# A helical minibinder against a Rhodobacterales phosphatase-like domain

The target was the phosphatase-like domain of a beta-lactamase hydrolase-like protein from Rhodobacterales: MDIRYLTPDFAVSPQIDPAQMPALREAGFTDILCNRPDDEVDADLSFAAMGRAAEAEGLRLHANPIVNGAMTEDNIAAQRRVADAGTKVLAYCRSGTRSTVAWALAMAGTMPTDAIVTAAAQSGYDIRPLAAQIDQRAPG

The starting binder was a 64-residue miniprotein: QQQQQQQQQEEEEEEKIIEALLRYLERNPGNSEALHILLQLLIRRIQRRNDARRDAASYRKYHQ

The predicted pose of the binder on its target:
């Protein structure tokens, strides 16, 4: 299990296995955010299958499918809503990159851009090329 | 092999587009359509690089 904390309450991961839901509950997660479209995965990793595994452990599974190369404003807004809910969230996609980028763009203006980039880098995601885009989304 | 060569060609084409967009935006900094396209291409670049690192790590693990 490869959990990478961006903040104490928001972590990202590569694809998780349904069998890992008990370990996620034990780690204190309450919400799982699926950033992976169903057409990228086999049926045993579908949103429905992951949802059954999450529900069995009392975890909430949220859908925010982010298509490669086509991240939308709705994706960023949805990532923001889940991150702002005040719960402990694990977001996942194939490698964790889309989950991290959506979080970074969603957090624009809520913390300094270099803090956002540093948090991602400490978790293994180099998003330095997006610094200007994050700045552009921040007020002022 | 053939898939890898095609991916490399696509990556080279995307990098040329990124460079062209950066030059265009130096002269046209308020063009929101160009900024949106650049954002999507930068996300694809970041994902490719992260996926390559993970694939290399998985390959090593599998062959040990």
């Amino acid at each position: 299990m490869d959990i990478r904390y961006l903040t104490p309450d928001f972590a990202v991961s590569p694809q998780i296995d349904p069998a890992q839901m008990p370990a996620l509950r034990e780690a204190g997660f309450t919400d799982i955010l699926c950033n992976r479209p169903d057409d990228e995965v086999d049926a045993d990793l579908s949103f429905a299958a992951m949802g059954r595994a999450a529900e069995a452990e009392g975890l909430r599974l949220h859908a925010n499918p982010i298509v490669n190369g086509a991240m939308t404003e709705d994706n960023i807004a949805a990532q923001r809503r889940v991150a702002d809910a005040g719960t402990k969230v694990l977001a996942y996609c194939r490698s964790g990159t889309r989950s991290t980028v959506a979080w970074a763009l969603a957090m624009a203006g809520t913390m300094p851009t270099d803090a956002i980039v540093t948090a991602a880098a400490q978790s293994g995601y180099d998003i330095r090329p997006l610094a200007a885009q994050i700045d552009q989304r921040a007020p002022g | 092999q053939q898939q890898q060569q095609q991916q490399q060609q696509e990556e080279e084409e995307e990098e040329k587009i990124i460079e062209a967009l950066l030059r265009y935006l130096e002269r046209n900094p308020g063009n929101s359509e160009a900024l949106h396209i650049l954002l999507q291409l930068l996300i694809r670049r970041i994902q490719r690089r992260n996926d390559a690192r993970r694939d290399a790590a998985s390959y090593r693990k599998y062959h040990q």

## The site

The binder met the target with its second helix. Binder L39, L42, I43 and I46 lay against a largely nonpolar surface that included target M71, V101, L105, I127 and L130. Farther along the helix the contacts turned polar: binder Q47, N50 and D51 formed hydrogen bonds with target N68, T97 and S95, respectively, while binder D51 and D55 formed salt bridges with target R94.

All structures and effects described here came from computation rather than measurement. Each mutant carried one new mutation in the binder and was compared with the template, the best design up to that point.

## I46A

The model suggested that I46A lowered affinity for the target. The isoleucine had rested against target I127 and L130, whereas the mutant could not be placed reliably. A lone methyl group was probably too short to reach these nonpolar partners.

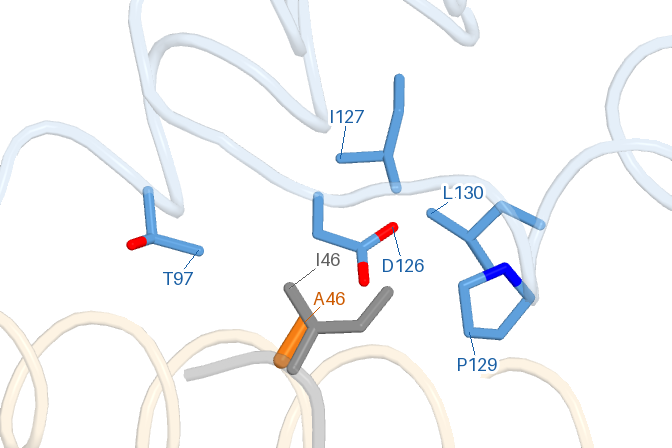
I46A overlaid on the template's pose near target I127 and L130, with the old side chain gray, the new one orange and target residues blue. Only one of the repeated predictions is pictured each time, with dashes for its possible hydrogen bonds; some don't hold up in repeat predictions, and the text doesn't count them.

## R44S

R44S was predicted to leave the interaction essentially alone. The arginine had leaned on target G69, and serine found no lasting partner. Binder R54 also lost its salt bridge to target D2 and its proximity to target R4. The G69 contact appeared dispensable, but with no gain the template stayed.

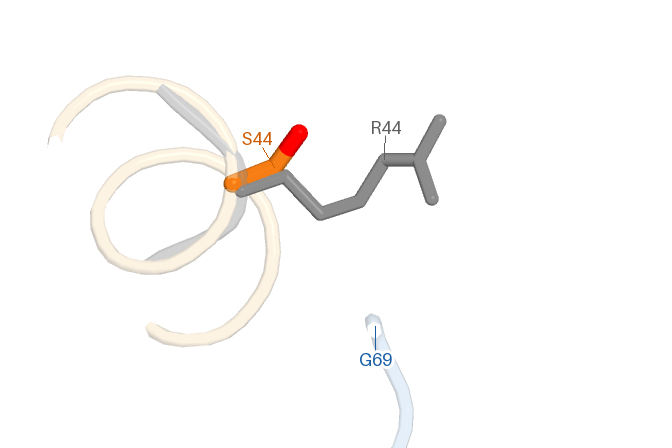
R44S beside target G69.

## L39I

For the L39I mutant, predicted binding deteriorated. Leucine had fitted against target L105 and Q133, and its isomer gave no dependable arrangement of the complex. Isoleucine branches closer to the backbone, so the position seemed to depend on shape as well as hydrophobicity.

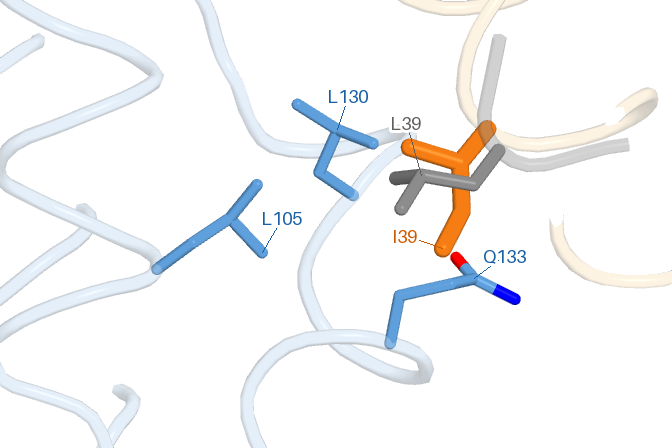
L39I among target L105, L130 and Q133.

## I46Y

The I46Y mutant was expected to bind less tightly than the template. Its position on the target was uncertain, leaving nothing firm in place of the contacts with target I127 and L130. A rigid aromatic ring may have needed more room than this surface offered.

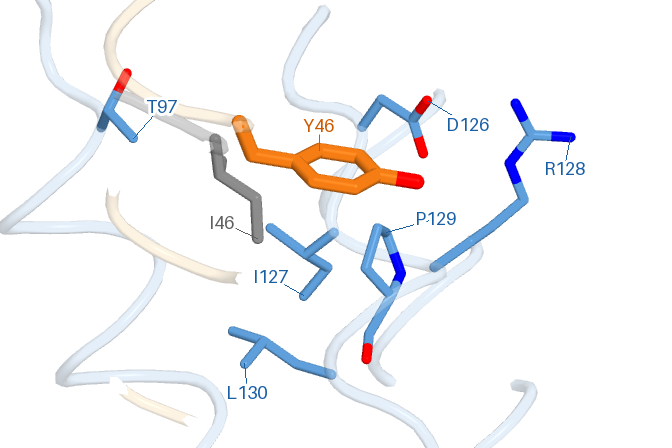
I46Y overlaid on the template's pose near target I127, P129 and L130.

## I46W

With I46W, the modelled interaction was disfavored. Again no reliable complex emerged. Tryptophan offers ample nonpolar surface, so the likelier difficulty was fitting its double ring where isoleucine had met target I127 and L130.

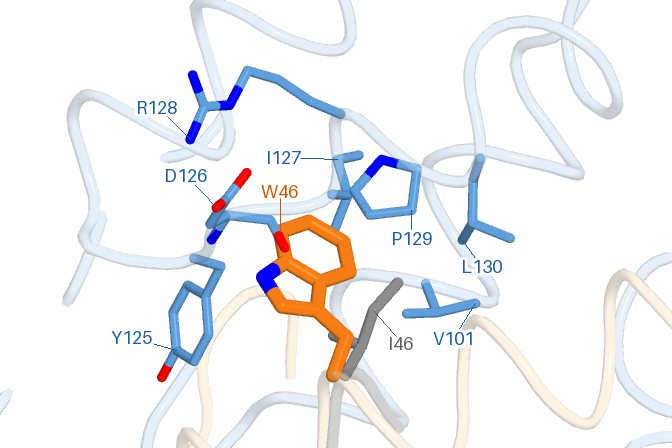
I46W overlaid on the template's pose near target V101, I127 and L130.

## L38I

The model suggested that L38I left affinity about where it was. Both side chains only grazed target Q133. The exchange that had been costly at binder position 39 was tolerated here, presumably because this residue lay at the margin. The template was unchanged.

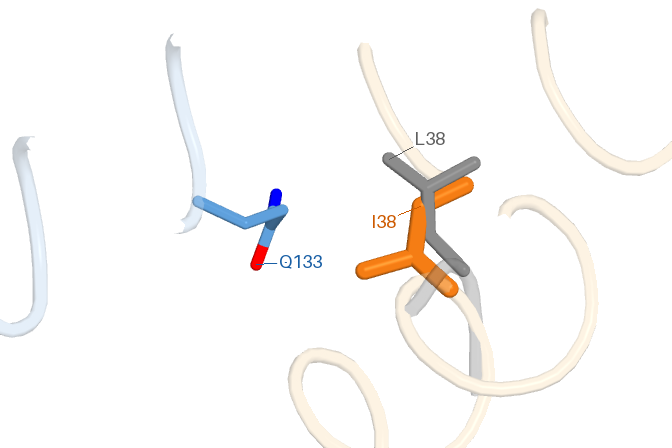
L38I beside target Q133.

## I43W

I43W was predicted to weaken the interaction. Isoleucine had nestled against target M71 and V101, and the mutant had no well-defined binding mode. The bulky indole probably could not be accommodated so near the center of the interface.

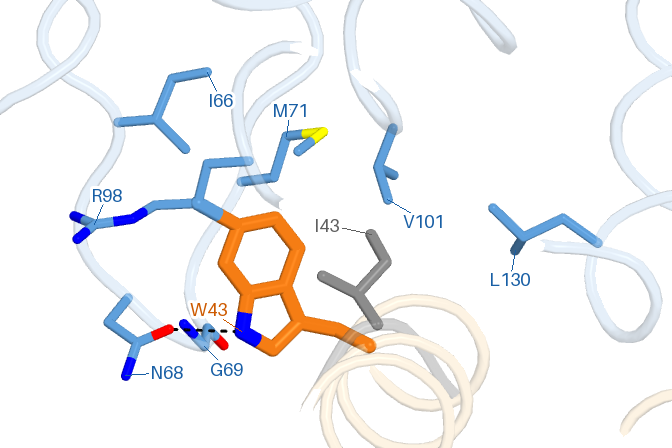
I43W among target M71, R98, V101 and L130.

## L42Y

For the L42Y mutant, computed binding declined. Leucine had covered part of target L130, but with tyrosine the binder's placement became doubtful. The ring may have been too large for the space beside that residue.

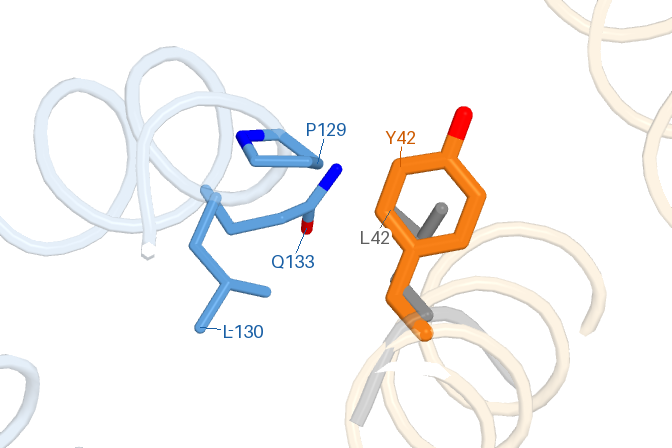
L42Y overlaid on the template's pose near target P129, L130 and Q133.

## R53Q

The R53Q mutant was expected to bind about as tightly as the template. Arginine and glutamine each merely brushed target G124, so the positive charge apparently contributed little. The starting design remained the template.

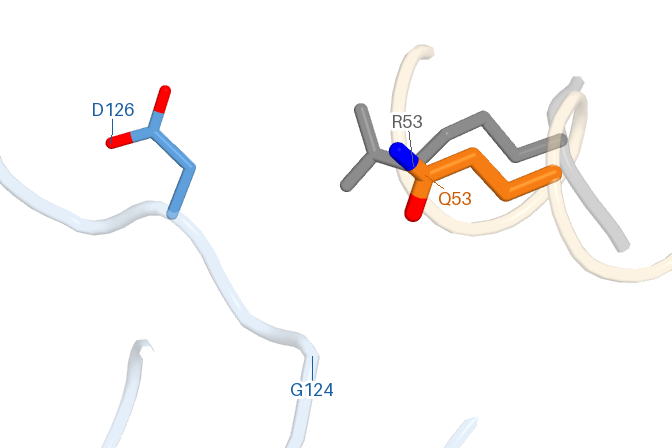
R53Q near target G124 and D126.

## L35Q

With L35Q, the modelled interaction was favored. Leucine had lain against target Q136, while glutamine made only light contact with target Q133 and Q136. Elsewhere, binder R54 lost its contact with target P14. These changes did not explain the gain, although an amide plausibly suited this polar edge better than a hydrocarbon. The mutant became the template.

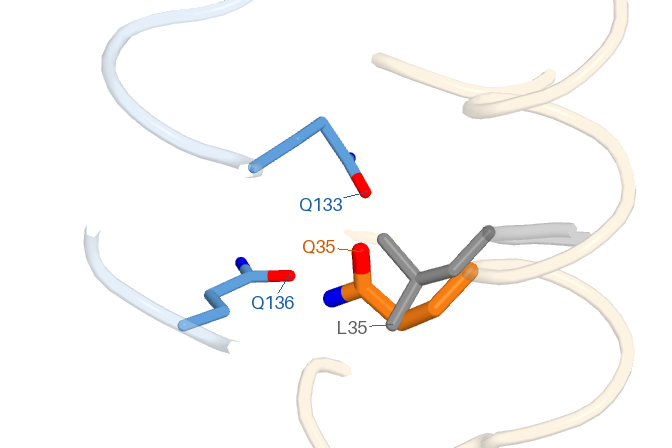
L35Q near target Q133 and Q136.

## I46Y on the Q35 template

The model suggested that I46Y lowered affinity sharply in this background. Isoleucine had by now engaged target P129 as well as I127 and L130, and tyrosine once more left the complex poorly defined. The repeated loss supported the inference that space here was limited.

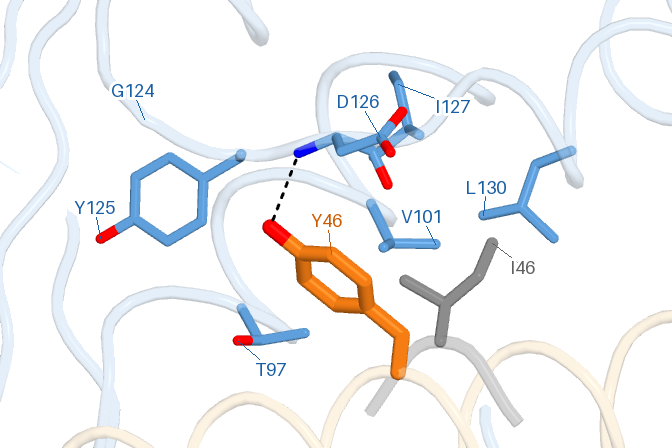
I46Y among target T97, V101, I127 and L130.

## R54I

R54I was predicted to strengthen the interaction. In the template, arginine had touched target S95 and Y125 and formed a hydrogen bond with the backbone of target S123, but it also sat near the positive charge of target R4. Isoleucine kept only the Y125 contact, and binder N50 came to rest on that tyrosine too. Relief of repulsion, together with a nonpolar partner for the ring, may have outweighed the lost hydrogen bond. The mutation joined L35Q in the template.

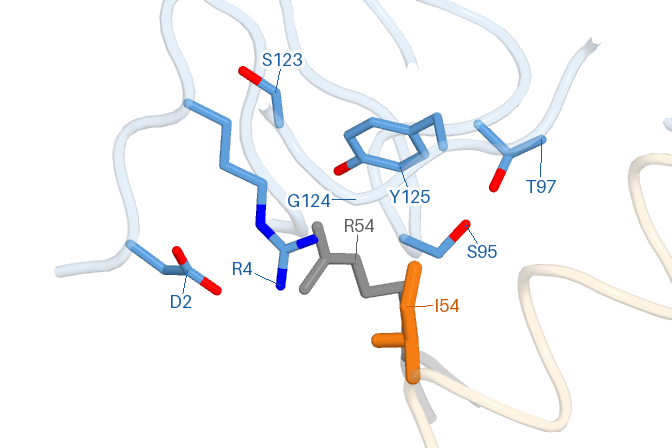
R54I among target R4, S95, S123 and Y125.

## L42Q

For the L42Q mutant, predicted binding persisted roughly unchanged. In this template, leucine only skimmed target P129, L130 and Q133. Glutamine formed a hydrogen bond with the backbone of target P129, while binder I43 lost touch with target L130. Gain and loss may have cancelled, and the mutation was not retained.

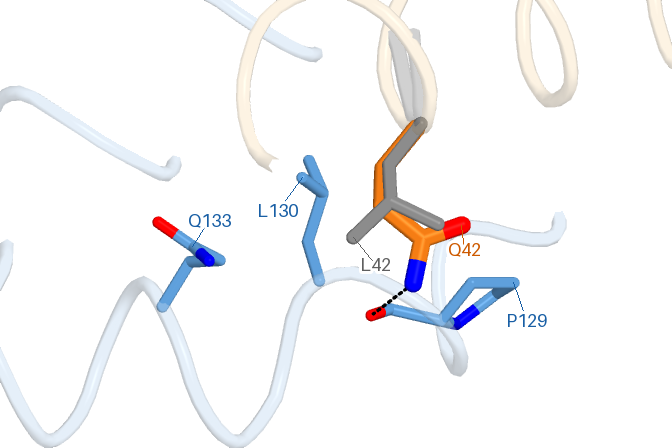
L42Q near target P129, L130 and Q133.

## D51K

The D51K mutant was expected to bind less tightly than the template. Aspartate had paired with target R94 and formed hydrogen bonds with target S95 and T97, whereas lysine held no stable contact. Binder I43 and R44 also came away from target L130 and G69, respectively, and binder N50 exchanged packing against target T97 for a hydrogen bond to it. A long cationic side chain was evidently a poor substitute where an arginine and two hydroxyl groups could surround a carboxylate.

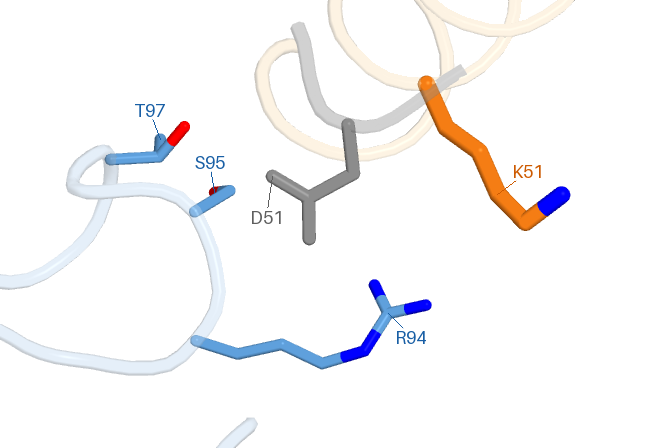
D51K near target R94, S95 and T97.

## I46V

With I46V, the modelled interaction was favored. Valine preserved the contacts with target I127, P129 and L130, and three more appeared: binder I43 with target L105, binder R45 with target P129, and binder N50 with target D126. Removing one carbon may have let the helix settle closer while keeping the branched surface that alanine lacked. That reading also fitted the losses with aromatic residues. The mutant became the template.

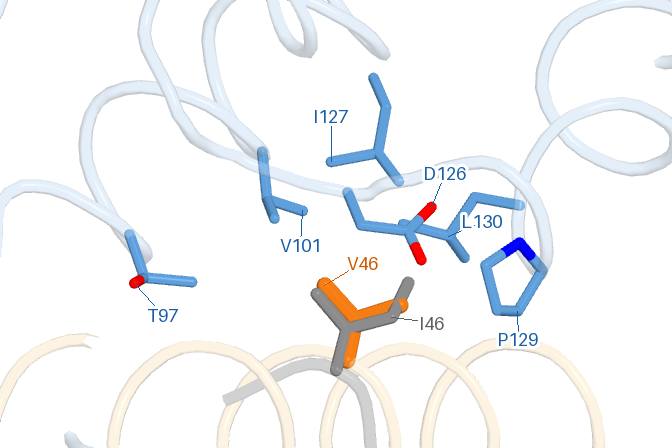
I46V among target I127, P129 and L130.

## L42E

The model suggested that L42E lowered affinity. Leucine had now been resting on target Q133, while glutamate only grazed target P129 and L130. Binder I43 lost its contact with target L130, and binder R45 its contact with target P129. Since the similarly sized glutamine had been tolerated on the previous template, the likely cost was a charge beside nonpolar residues.

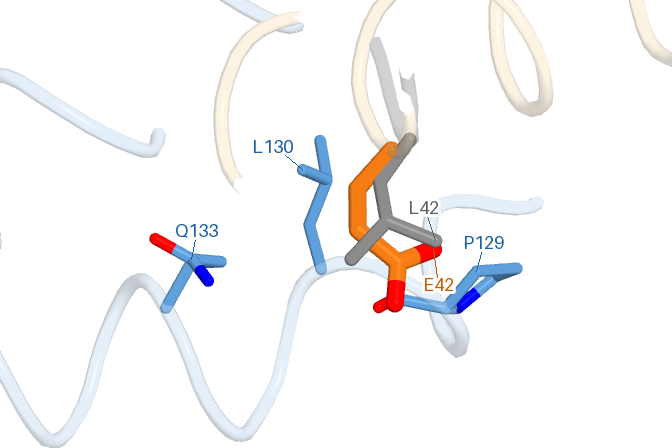
L42E near target P129, L130 and Q133.

## N50R

N50R was predicted to weaken the interaction greatly. Asparagine had fitted against target T97, Y125 and D126, with a hydrogen bond to the D126 backbone. Arginine kept the Y125 contact and bonded to the backbone of target G124, but brought its charge close to target R4. Binder D51 lost its hydrogen bond to target S95, and binder I43 and R44 lost contacts with target L105 and G69. New contacts from binder Q40 to target G69 and A70 did not compensate. Excess length and charge repulsion probably both disturbed the fit.

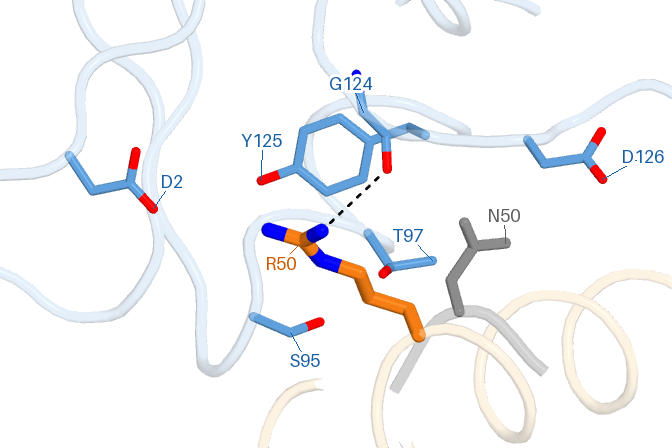
N50R among target T97, G124, Y125 and D126.

## H36R

For the H36R mutant, predicted binding was about the same. Neither histidine nor arginine kept any contact with the target, which probably accounted for the indifference. The template was retained.

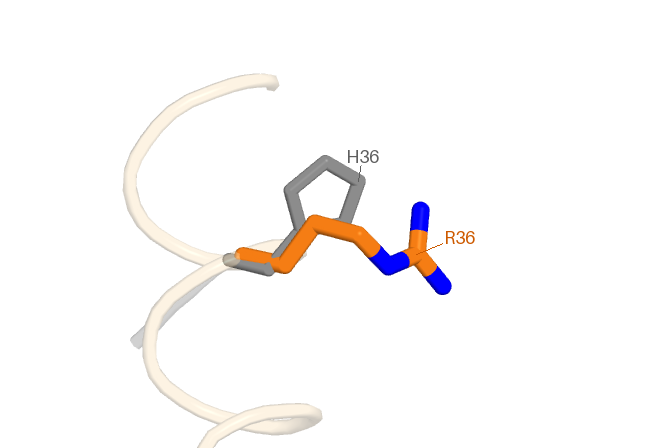
H36R, with no target residue close enough to be drawn.

## The final design

The best design combined L35Q, I46V and R54I: QQQQQQQQQEEEEEEKIIEALLRYLERNPGNSEAQHILLQLLIRRVQRRNDARIDAASYRKYHQ

It was predicted to bind far better than the starting design, and its interface was modelled with confidence. In this complex, binder Q35 formed a hydrogen bond with target Q136, offering a possible explanation for its earlier benefit.

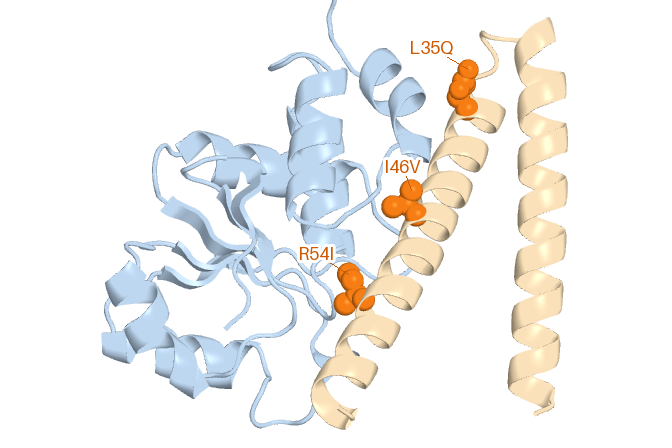
The final complex, with the target pale blue, the binder pale orange and the side chains that differ from the start as orange spheres.

## What the target favored

The predictions favored closely fitting aliphatic side chains at the center of the binder's helix: leucine at position 39 against target L105 and Q133, isoleucine at 43 against target M71, V101, L105 and L130, and valine at 46 against target I127, P129 and L130. Position 42 accepted leucine or neutral glutamine.

In the polar region, they favored a short amide at binder position 50 for the backbone of target D126, and aspartate at 51 for target R94, S95 and T97. Binder D55 also paired with target R94, though it was never varied. At the ends of the interface, glutamine suited position 35 and isoleucine suited position 54, beside target Y125. Binder positions 36, 38, 44 and 53 each tolerated the one substitution tried.

The predictions disfavored aromatic bulk at binder positions 42, 43 and 46, alanine at 46, isoleucine at 39 and a negative charge at 42. They also argued against positive side chains at 50, 51 and 54, where the target presented its own arginines, R4 and R94.